The surface covered by this antibody Fv was a mostly helical face of the addiction module toxin RelE from Enterococcus, together with a short strand along one edge. Hydrophobic side chains lay among acidic and other polar ones, offering places both to pack and to form hydrogen bonds.

Target sequence: MGNSLYSLSIAAQVERDLKEITFYLTELGMYQTNVDQLVNNIFDGLDQLQTHPLSGSPLANKTIIPTEIRYLIIDEYLIFYEVVERAVNVYRILSSKQDFINILKLN

Starting design: VH: QVQLVQSGAEVKKPGASVKVSCKASGYSILIYNMHWVRQAPGQGLEWMGYINPFYGTTKYNEKFKGKATMTSDTSASTAYMELSSLRSDDTAVYYCARQNFFFNYLDYWGQGTTVTVSS VL: DIVMTQSPSTLSASVGDRVTITCKASQSVKNKLAWYQQKPGKAPKLLISDASTLRSGVPSRFSGSGSGTEFTLTISSLQPDDFATYFCQQSDSDPWTFGQGTKLEIK

Folding the sequences together gives this model.
């Protein structure tokens, strides 16, 4: 808990990713309460990485390029992050249906 | 470790304004609400409202609407509260405190910023 | 606004005493009640959330109970570090409101 927390660093692109996701879902007609619940679930997942940084899966199993990136699954979205010393560095949040290997340049 | 570090003490004259900052480290302000709570000298705690830094939306205690303006800058990991048209009864310590979206409590607090309004 | 009324306003006690502080809400706040400790010149510190959940790092001599409109904070064996002011806070409805505080002083 408090004394064993990893620091959390969220890249600026992640905020843009989230805004694109919420905009897209709203344009598809999703009720705001459901969009808010998804965002809250994603934020809870991010917060939980500070106490359980290795709870996501290694991305190396899905790529031919070596990588230390891990991913955490929240609904149909993937949170891409890396653990470096006592820090969790979050790089992207992408749909599981996107070509995230290509987007992350791991091909 | 999670820390909230606020800007230093301010002495102001009536009618002026003040902007208090609250810089977060050890976590991202993007994923938490930031609340502001005031404590007048010798008095209890009074909830002023919060900002959601992701949406940029605010909720104010009705008592402080028009007095307080809460903003945030996620790239600077900093929340702000501006008090306008200061009066002597605005003299207080002002705290920032964070809230996890799923829970209804304030788990980490800034050290407080003393704002003194005197002629 | 929900009024939170603490009793007593001031409590004098000795090291080793069992002390109880009560908090009454003007209407039900369910279990949405937190307890904070504040020492002079310091920010409040969260002790108990959701009426009875002890926060990590808080000594086990602290406990909370109650629901609805009536809540208690108990310190089973008072220590020198416990002399402070204690606040309850409801978060069931806006605006969030605090009790007026209970100052726990050394006898």
């Amino acid at each position: 808990m408090g004394n064993s927390l990893y620091s959390l660093s969220i890249a600026a692109q992640v905020e843009r990713d989230l805004k694109e996701i919420t905009f897209y879902l709203t344009e598809l007609g999703m009720y705001q309460t459901n969009v808010d619940q998804l965002v809250n679930n994603i934020f809870d997942g991010l917060d939980q990485l500070q106490t359980h940084p290795l709870s996501g899966s290694p991305l190396a199993n899905k790529t031919i390029i070596p990588t230390e990136i891990r991913y955490l699954i929240i609904d149909e979205y993937l949170i891409f992050y890396e653990v470096v010393e006592r820090a969790v560095n979050v790089y992207r949040i992408l749909s599981s249906k996107q070509d995230f290997i290509n987007i992350l340049k791991l091909n | 470790q999670v820390q909230l570090v606020q800007s230093g003490a301010e002495v102001k004259k009536p009618g002026a304004s003040v902007k208090v900052s609250c810089k977060a480290s050890g976590y991202s302000i993007l994923i938490y609400n930031m609340h502001w709570v005031r404590q007048a000298p010798g008095q209890g705690l009074e909830w002023m409202g919060y900002i959601n830094p992701f949406y940029g939306t605010t909720k104010y205690n009705e008592k402080f609407k028009g007095k307080a303006t809460m903003t945030s800058d996620t790239s600077a990991s900093t929340a702000y509260m501006e008090l306008s048209s200061l009066r002597s009864d605005d003299t207080a310590v002002y705290y920032c405190a964070r809230q996890n979206f799923f829970f209804n409590y304030l788990d980490y607090w800034g050290q407080g910023t003393t704002v003194t309004v005197s002629s | 606004d929900i009024v939170m009324t603490q009793s007593p306003s001031t409590l004098s006690a000795s090291v080793g005493d069992r002390v109880t502080i009560t908090c009454k809400a003007s209407q039900s706040v369910k279990n949405k009640l937190a307890w904070y400790q504040q020492k002079p010149g310091k920010a409040p510190k969260l002790l108990i959330s959701d009426a009875s959940t002890l926060r990590s790092g808080v000594p086990s001599r602290f406990s909370g109970s109650g629901s609805g409109t009536e809540f208690t904070l108990t310190i089973s064996s008072l220590q020198p570090d416990d002399f402070a002011t204690y606040f309850c806070q409801q978060s069931d409805s806006d605006p969030w409101t605090f009790g007026q505080g209970t100052k726990l002083e050394i006898k």

All structures and binding outcomes described here were predicted by computation, and none came from an experiment. Residues are numbered sequentially along each chain, not by an antibody scheme.

In the starting design, VH made the contacts and VL stood apart. CDR-H1 lay against target Ile10, Glu15 and the helix from Phe43 to Gln50. CDR-H2 bridged the helical stretches around target Leu18 and Val39, CDR-H3 sat by target Asn40 and Asp44, and framework residue VH Thr74 hydrogen-bonded to target Glu15. Each step mutated the template, meaning the best design so far, and was compared with it.

The first step was VH F101E, in CDR-H3, where the phenylalanine had rested against target Asn40 and Phe43. The mutation was predicted to be very harmful. The variant could not be placed reliably on the target, so its contacts were unknown. Trading a ring for a negative charge near acidic target residues may have been more than this version of the loop could accommodate.

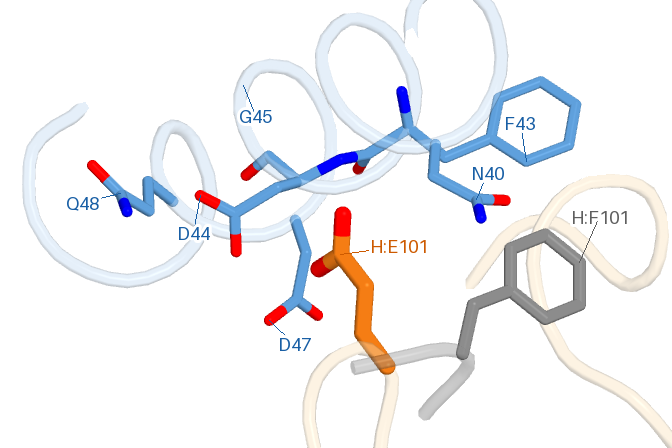
VH F101E laid onto the template's pose, with the old side chain in gray, the new one in orange, and target residues including Asn40, Phe43 and Asp44 in blue. Each close-up shows one of several predicted models, with close polar atoms joined by dashes; the discussion ignores those that don't recur across predictions.

Step two, VH I31L, altered a CDR-H1 residue nestled against target Phe43, Leu46 and Asp47. This variant was predicted to bind far more weakly, and no dependable pose emerged. Leucine matches isoleucine in size but branches further from the backbone, which suggested that the site was sensitive to shape.

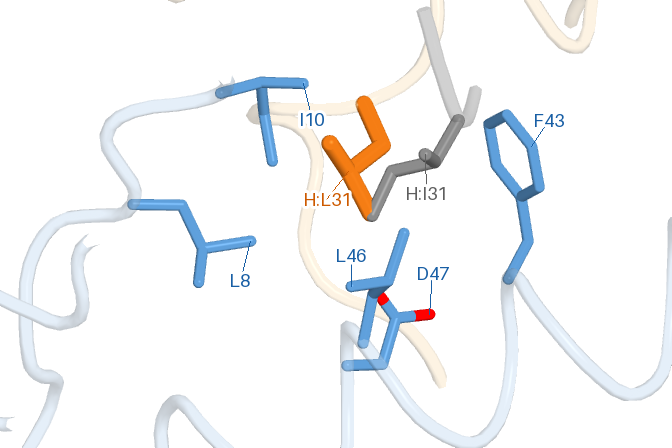
VH I31L with target Leu8, Ile10, Phe43, Leu46 and Asp47.

In step three, VH Y55R replaced the CDR-H2 tyrosine that hydrogen-bonded to target Asp36. It was predicted to weaken binding greatly, and the geometry of the complex became uncertain. Arginine can pair with aspartate, but its flexible chain may have been a poor substitute for a hydroxyl held on a rigid ring.

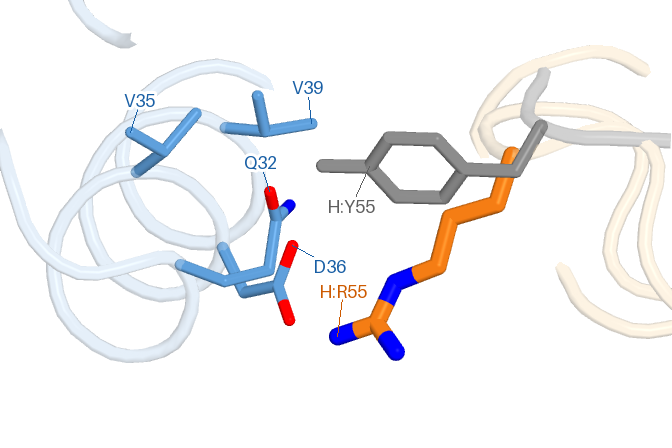
VH Y55R overlaid on the template's pose, near target Gln32, Val35, Asp36 and Val39.

Step four made VH I31W, again at the isoleucine touching target Phe43, Leu46 and Asp47. Much weaker binding was predicted, with no trustworthy model of the interface. The indole was probably too bulky, consistent with a close fit that leucine had also failed to match.

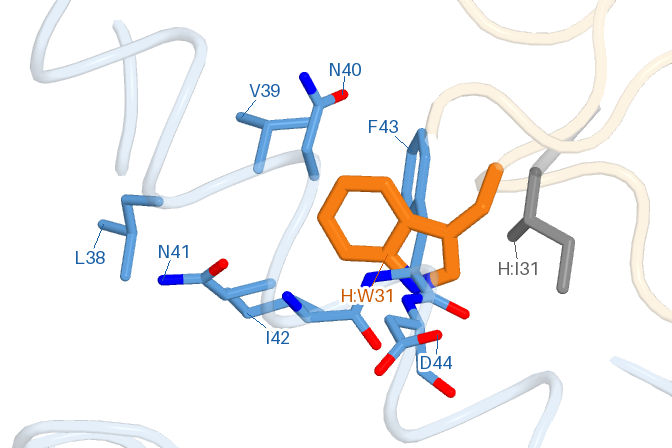
VH I31W laid onto the template's pose, beside target residues Leu38 through Asp44.

VH F54M, in step five, changed the CDR-H2 ring that lay among target Leu18, Lys19, Thr22, Val39 and Phe43. The substitution was predicted to be severely harmful and left the binding position unresolved. Methionine is hydrophobic too, but it presumably lacked the broad, flat surface needed to span these residues.

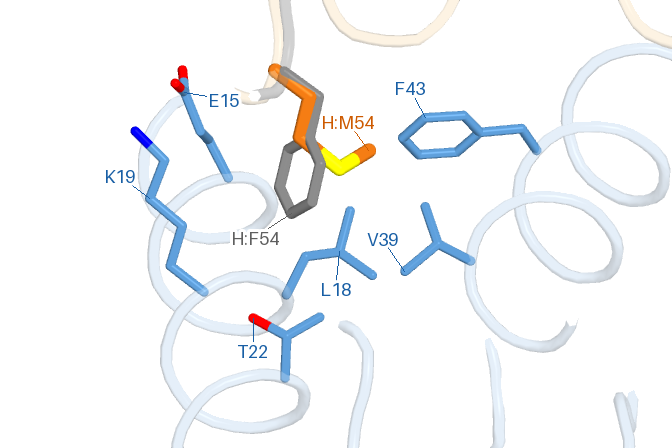
VH F54M superimposed on the template's pose, among target Leu18, Lys19, Thr22, Val39 and Phe43.

Step six introduced VH L30Y in CDR-H1, where the leucine had leaned on target Glu15. The Fv was predicted to bind much more weakly. Its placement was too uncertain for contacts to be read, though a large, rigid ring could plausibly have crowded the loop.

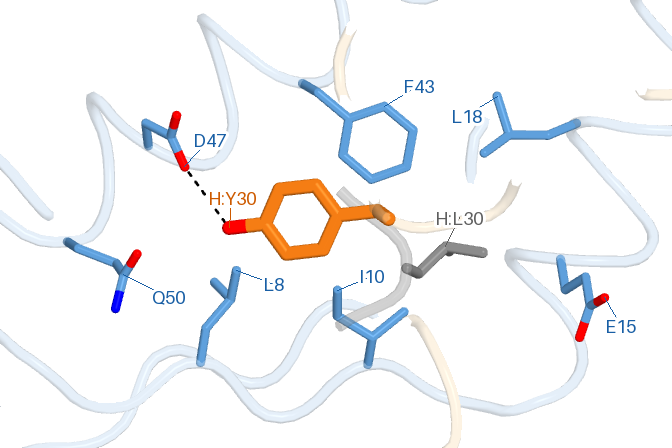
VH L30Y with target residues including Ile10, Glu15, Leu18 and Phe43.

Step seven, VH Y55S, returned to the tyrosine bonded to target Asp36. This was predicted to be highly harmful, and the variant had no well-defined pose. Serine kept a hydroxyl but probably could not reach the aspartate. Together with the arginine result, this pointed to a need for tyrosine's length and rigidity.

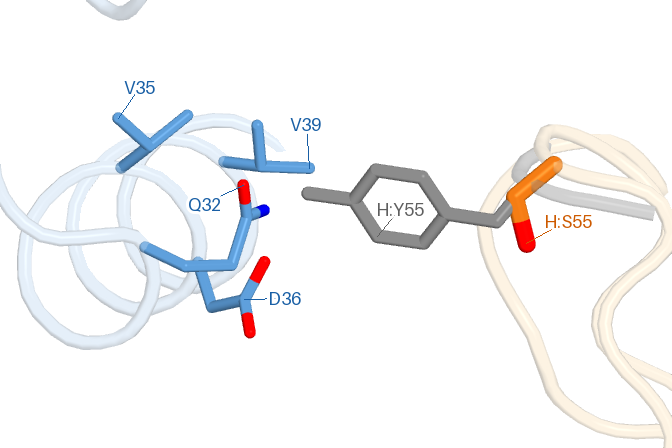
VH Y55S overlaid on the template's pose, with target Gln32, Val35, Asp36 and Val39.

In step eight, VH F54E put an acid in place of the ring contacting target Leu18, Lys19, Thr22, Val39 and Phe43. Binding was predicted to weaken sharply, again without a reliable structure. Burying a carboxylate in this largely hydrophobic patch would likely cost more than pairing with target Lys19 could repay. The starting design remained the template.

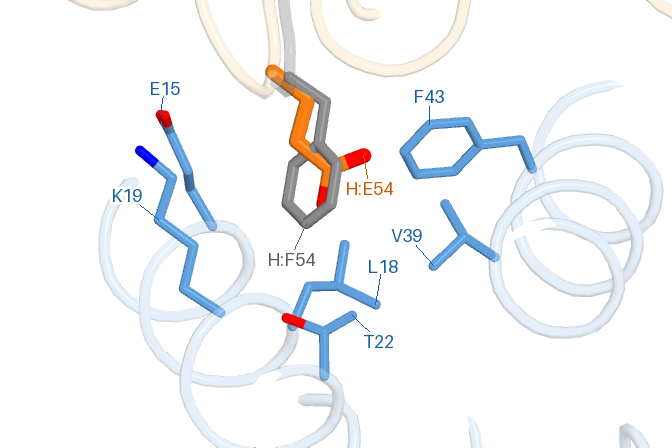
VH F54E laid onto the template's pose, among target Glu15, Leu18, Lys19, Thr22, Val39 and Phe43.

Step nine was VH G26F, at a CDR-H1 glycine whose only contact was a backbone hydrogen bond to target Gln50. The variant was predicted to bind far more tightly and became the template. VH Phe26 kept that bond, packed against target Leu5, Tyr6 and Ser7, and formed a backbone-to-backbone hydrogen bond with target Leu8. Elsewhere, VH Leu30 reached target Phe43, and VH Phe54 and Thr74 packed against target Glu15. The ring apparently extended the interface over the target's strand and adjoining loop, a surface that glycine could not cover.

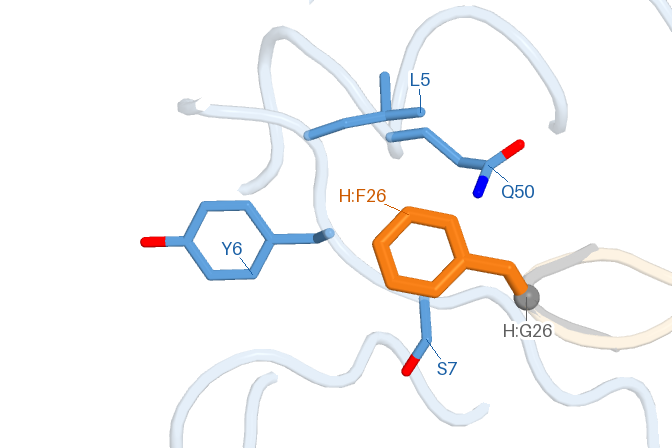
VH G26F beside target Leu5, Tyr6, Ser7 and Gln50.

Step ten combined VH N100R/F102T in CDR-H3. The asparagine had only grazed target Asp47, while the phenylalanine had covered target Asn40, Asn41 and Asp44. The pair was predicted to strengthen binding, and both mutations were carried forward. VH Arg100 packed against target Phe43 and Asp44, hydrogen-bonding to the backbone of the former and forming a salt bridge with the latter. VH Thr102 touched only target Asn40, and the contacts of VH Leu30 with target Phe43 and VH Phe54 with target Glu15 disappeared. Charge pairing on this acidic helix was a plausible reason, but neither mutation was tested alone.

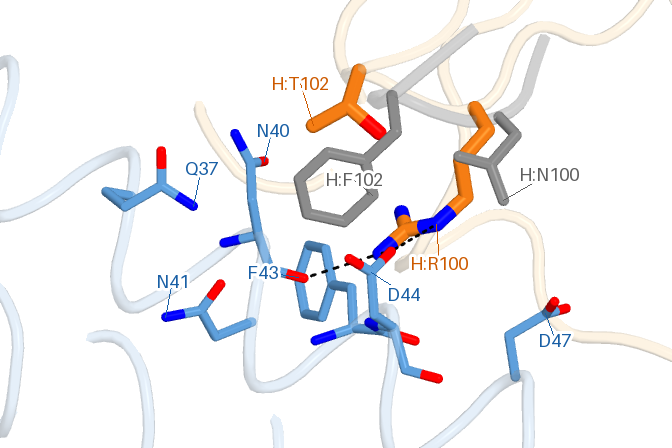
VH N100R/F102T with target Asn40, Asn41, Phe43, Asp44 and Asp47.

Step eleven, VH F26G, restored glycine where the ring had lain over target Leu5, Tyr6 and Ser7. The reversal was predicted to be harmful, so the template kept its phenylalanine. The backbone hydrogen bonds to target Leu8 and Gln50 survived, but the ring's packing was gone and VH Leu30 lost contact with target Ile10. The side chain therefore seemed to contribute something beyond the backbone bonds.

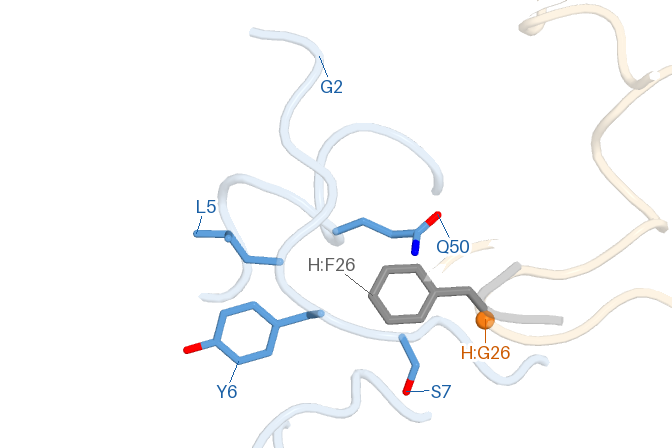
VH F26G near target Leu5, Tyr6, Ser7 and Gln50.

Step twelve applied VH F101E to the current template, in which the phenylalanine touched only target Asn40. Here the mutation was predicted to be helpful, and it joined the template. VH Glu101 still packed against target Asn40. VH Arg100 gained a hydrogen bond to that residue and kept its salt bridge to target Asp44, though not the packing there, while VH Phe26 lost contact with target Leu5 and Tyr6. The contacts only partly explained the contrast with step one. Perhaps the ring had become dispensable once it left target Phe43, and the neighbouring arginine offset the new charge.

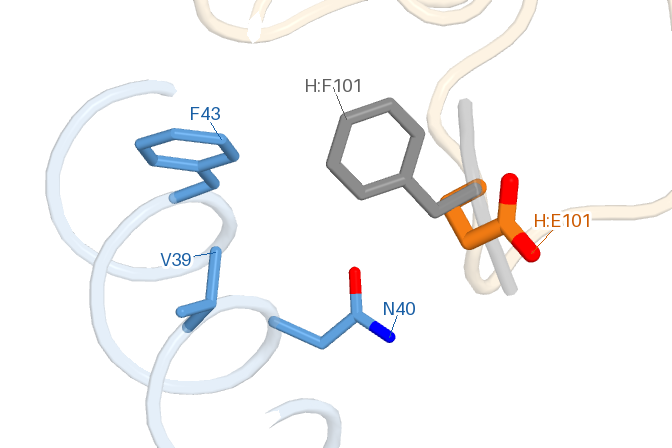
VH F101E with target Val39, Asn40 and Phe43.

In step thirteen, VH L30H replaced a leucine that by then touched target Ile10 and Glu15. The variant was predicted to bind far more weakly and was set aside. No credible pose was found, but a polar ring probably suited this spot less well than a branched aliphatic chain.

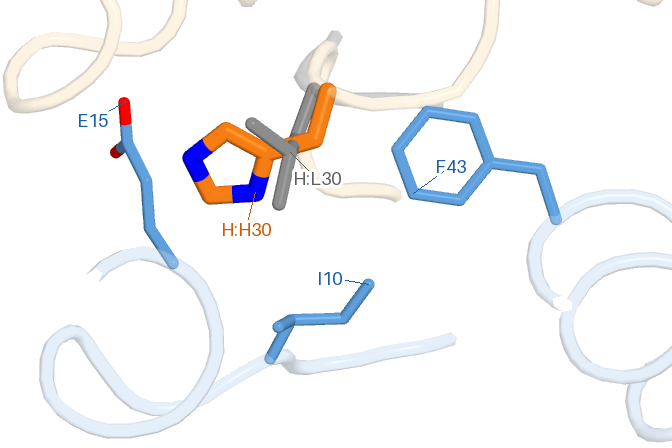
VH L30H superimposed on the template's pose, by target Ile10, Glu15 and Phe43.

Step fourteen made VH F26N/F54H. VH Phe26 had touched target Ser7 and bonded through its backbone to target Leu8 and Gln50. VH Phe54 had occupied the patch between target Leu18 and Phe43, with a backbone hydrogen bond to target Lys19. Together the mutations were predicted to be very harmful, and neither was kept. The complex could not be modelled with confidence. Lost hydrophobic packing was a likely cause, though the effect could not be divided between the positions.

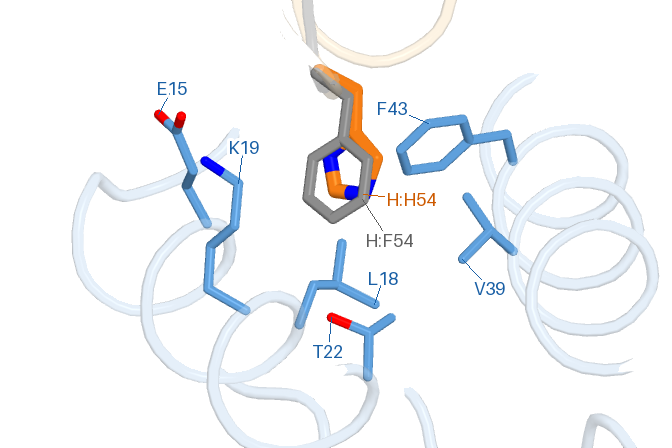
VH F54H laid onto the template's pose, among target Leu18, Lys19, Thr22, Val39 and Phe43.

Step fifteen tried VH L30Y on the current template, replacing the leucine against target Ile10 and Glu15. It was predicted to weaken binding greatly, and the template stood. The tyrosine contacted target Glu15, Leu18 and Phe43. VH Ile31 gained target Ile10, VH Tyr32 bonded to target Gln50, and VH Arg100 packed against target Phe43. However, the hydrogen bonds from VH Phe26 to target Gln50 and from VH Thr74 to target Glu15 broke, and VH Ile31 left target Asp47. The ring seemed to win its contacts by displacing its neighbours.

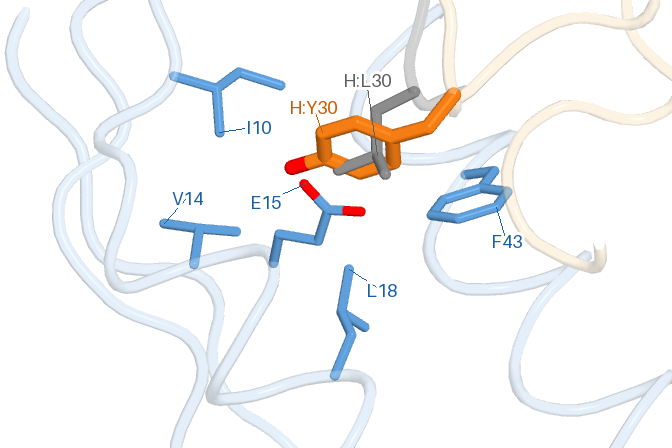
VH L30Y with target Ile10, Val14, Glu15, Leu18 and Phe43.

The best design overall came from step twelve and carried VH G26F/N100R/F101E/F102T. It was predicted to bind far more tightly than the start. Its interface was modelled with confidence and included a hydrogen bond from VH Thr102 to target Asp44.

Final design: VH: QVQLVQSGAEVKKPGASVKVSCKASFYSILIYNMHWVRQAPGQGLEWMGYINPFYGTTKYNEKFKGKATMTSDTSASTAYMELSSLRSDDTAVYYCARQRETFNYLDYWGQGTTVTVSS VL: DIVMTQSPSTLSASVGDRVTITCKASQSVKNKLAWYQQKPGKAPKLLISDASTLRSGVPSRFSGSGSGTEFTLTISSLQPDDFATYFCQQSDSDPWTFGQGTKLEIK

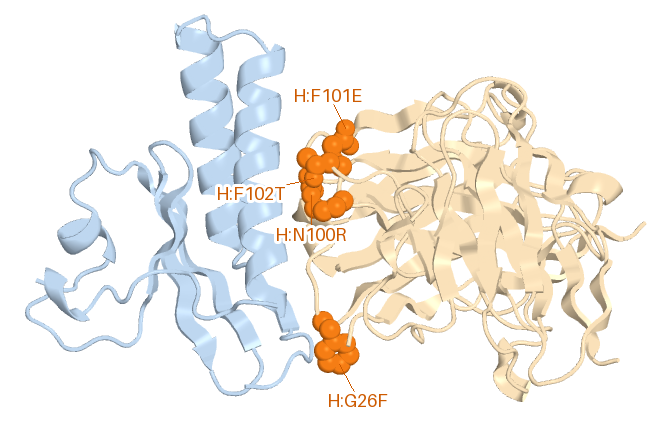
The whole final complex, with the target in pale blue, the binder in pale orange and the side chains of VH G26F/N100R/F101E/F102T as orange spheres.

For this target, the predictions favored a closely fitted hydrophobic centre: VH Phe54 between target Leu18 and Phe43, VH Ile31 against target Phe43 and Leu46, and VH Leu30 beside target Ile10 and Glu15. At the edges they favored phenylalanine at VH 26, with its backbone paired to the target's strand, and tyrosine at VH 55, reaching target Asp36. Near target Asn40 and Asp44 they preferred VH Arg100 and Thr102 as a pair, and VH Glu101 only once that pair and VH Phe26 were present. They disfavored rings at VH 30, altered branching or added bulk at VH 31, and every replacement tried for the aromatics at VH 54 and 55.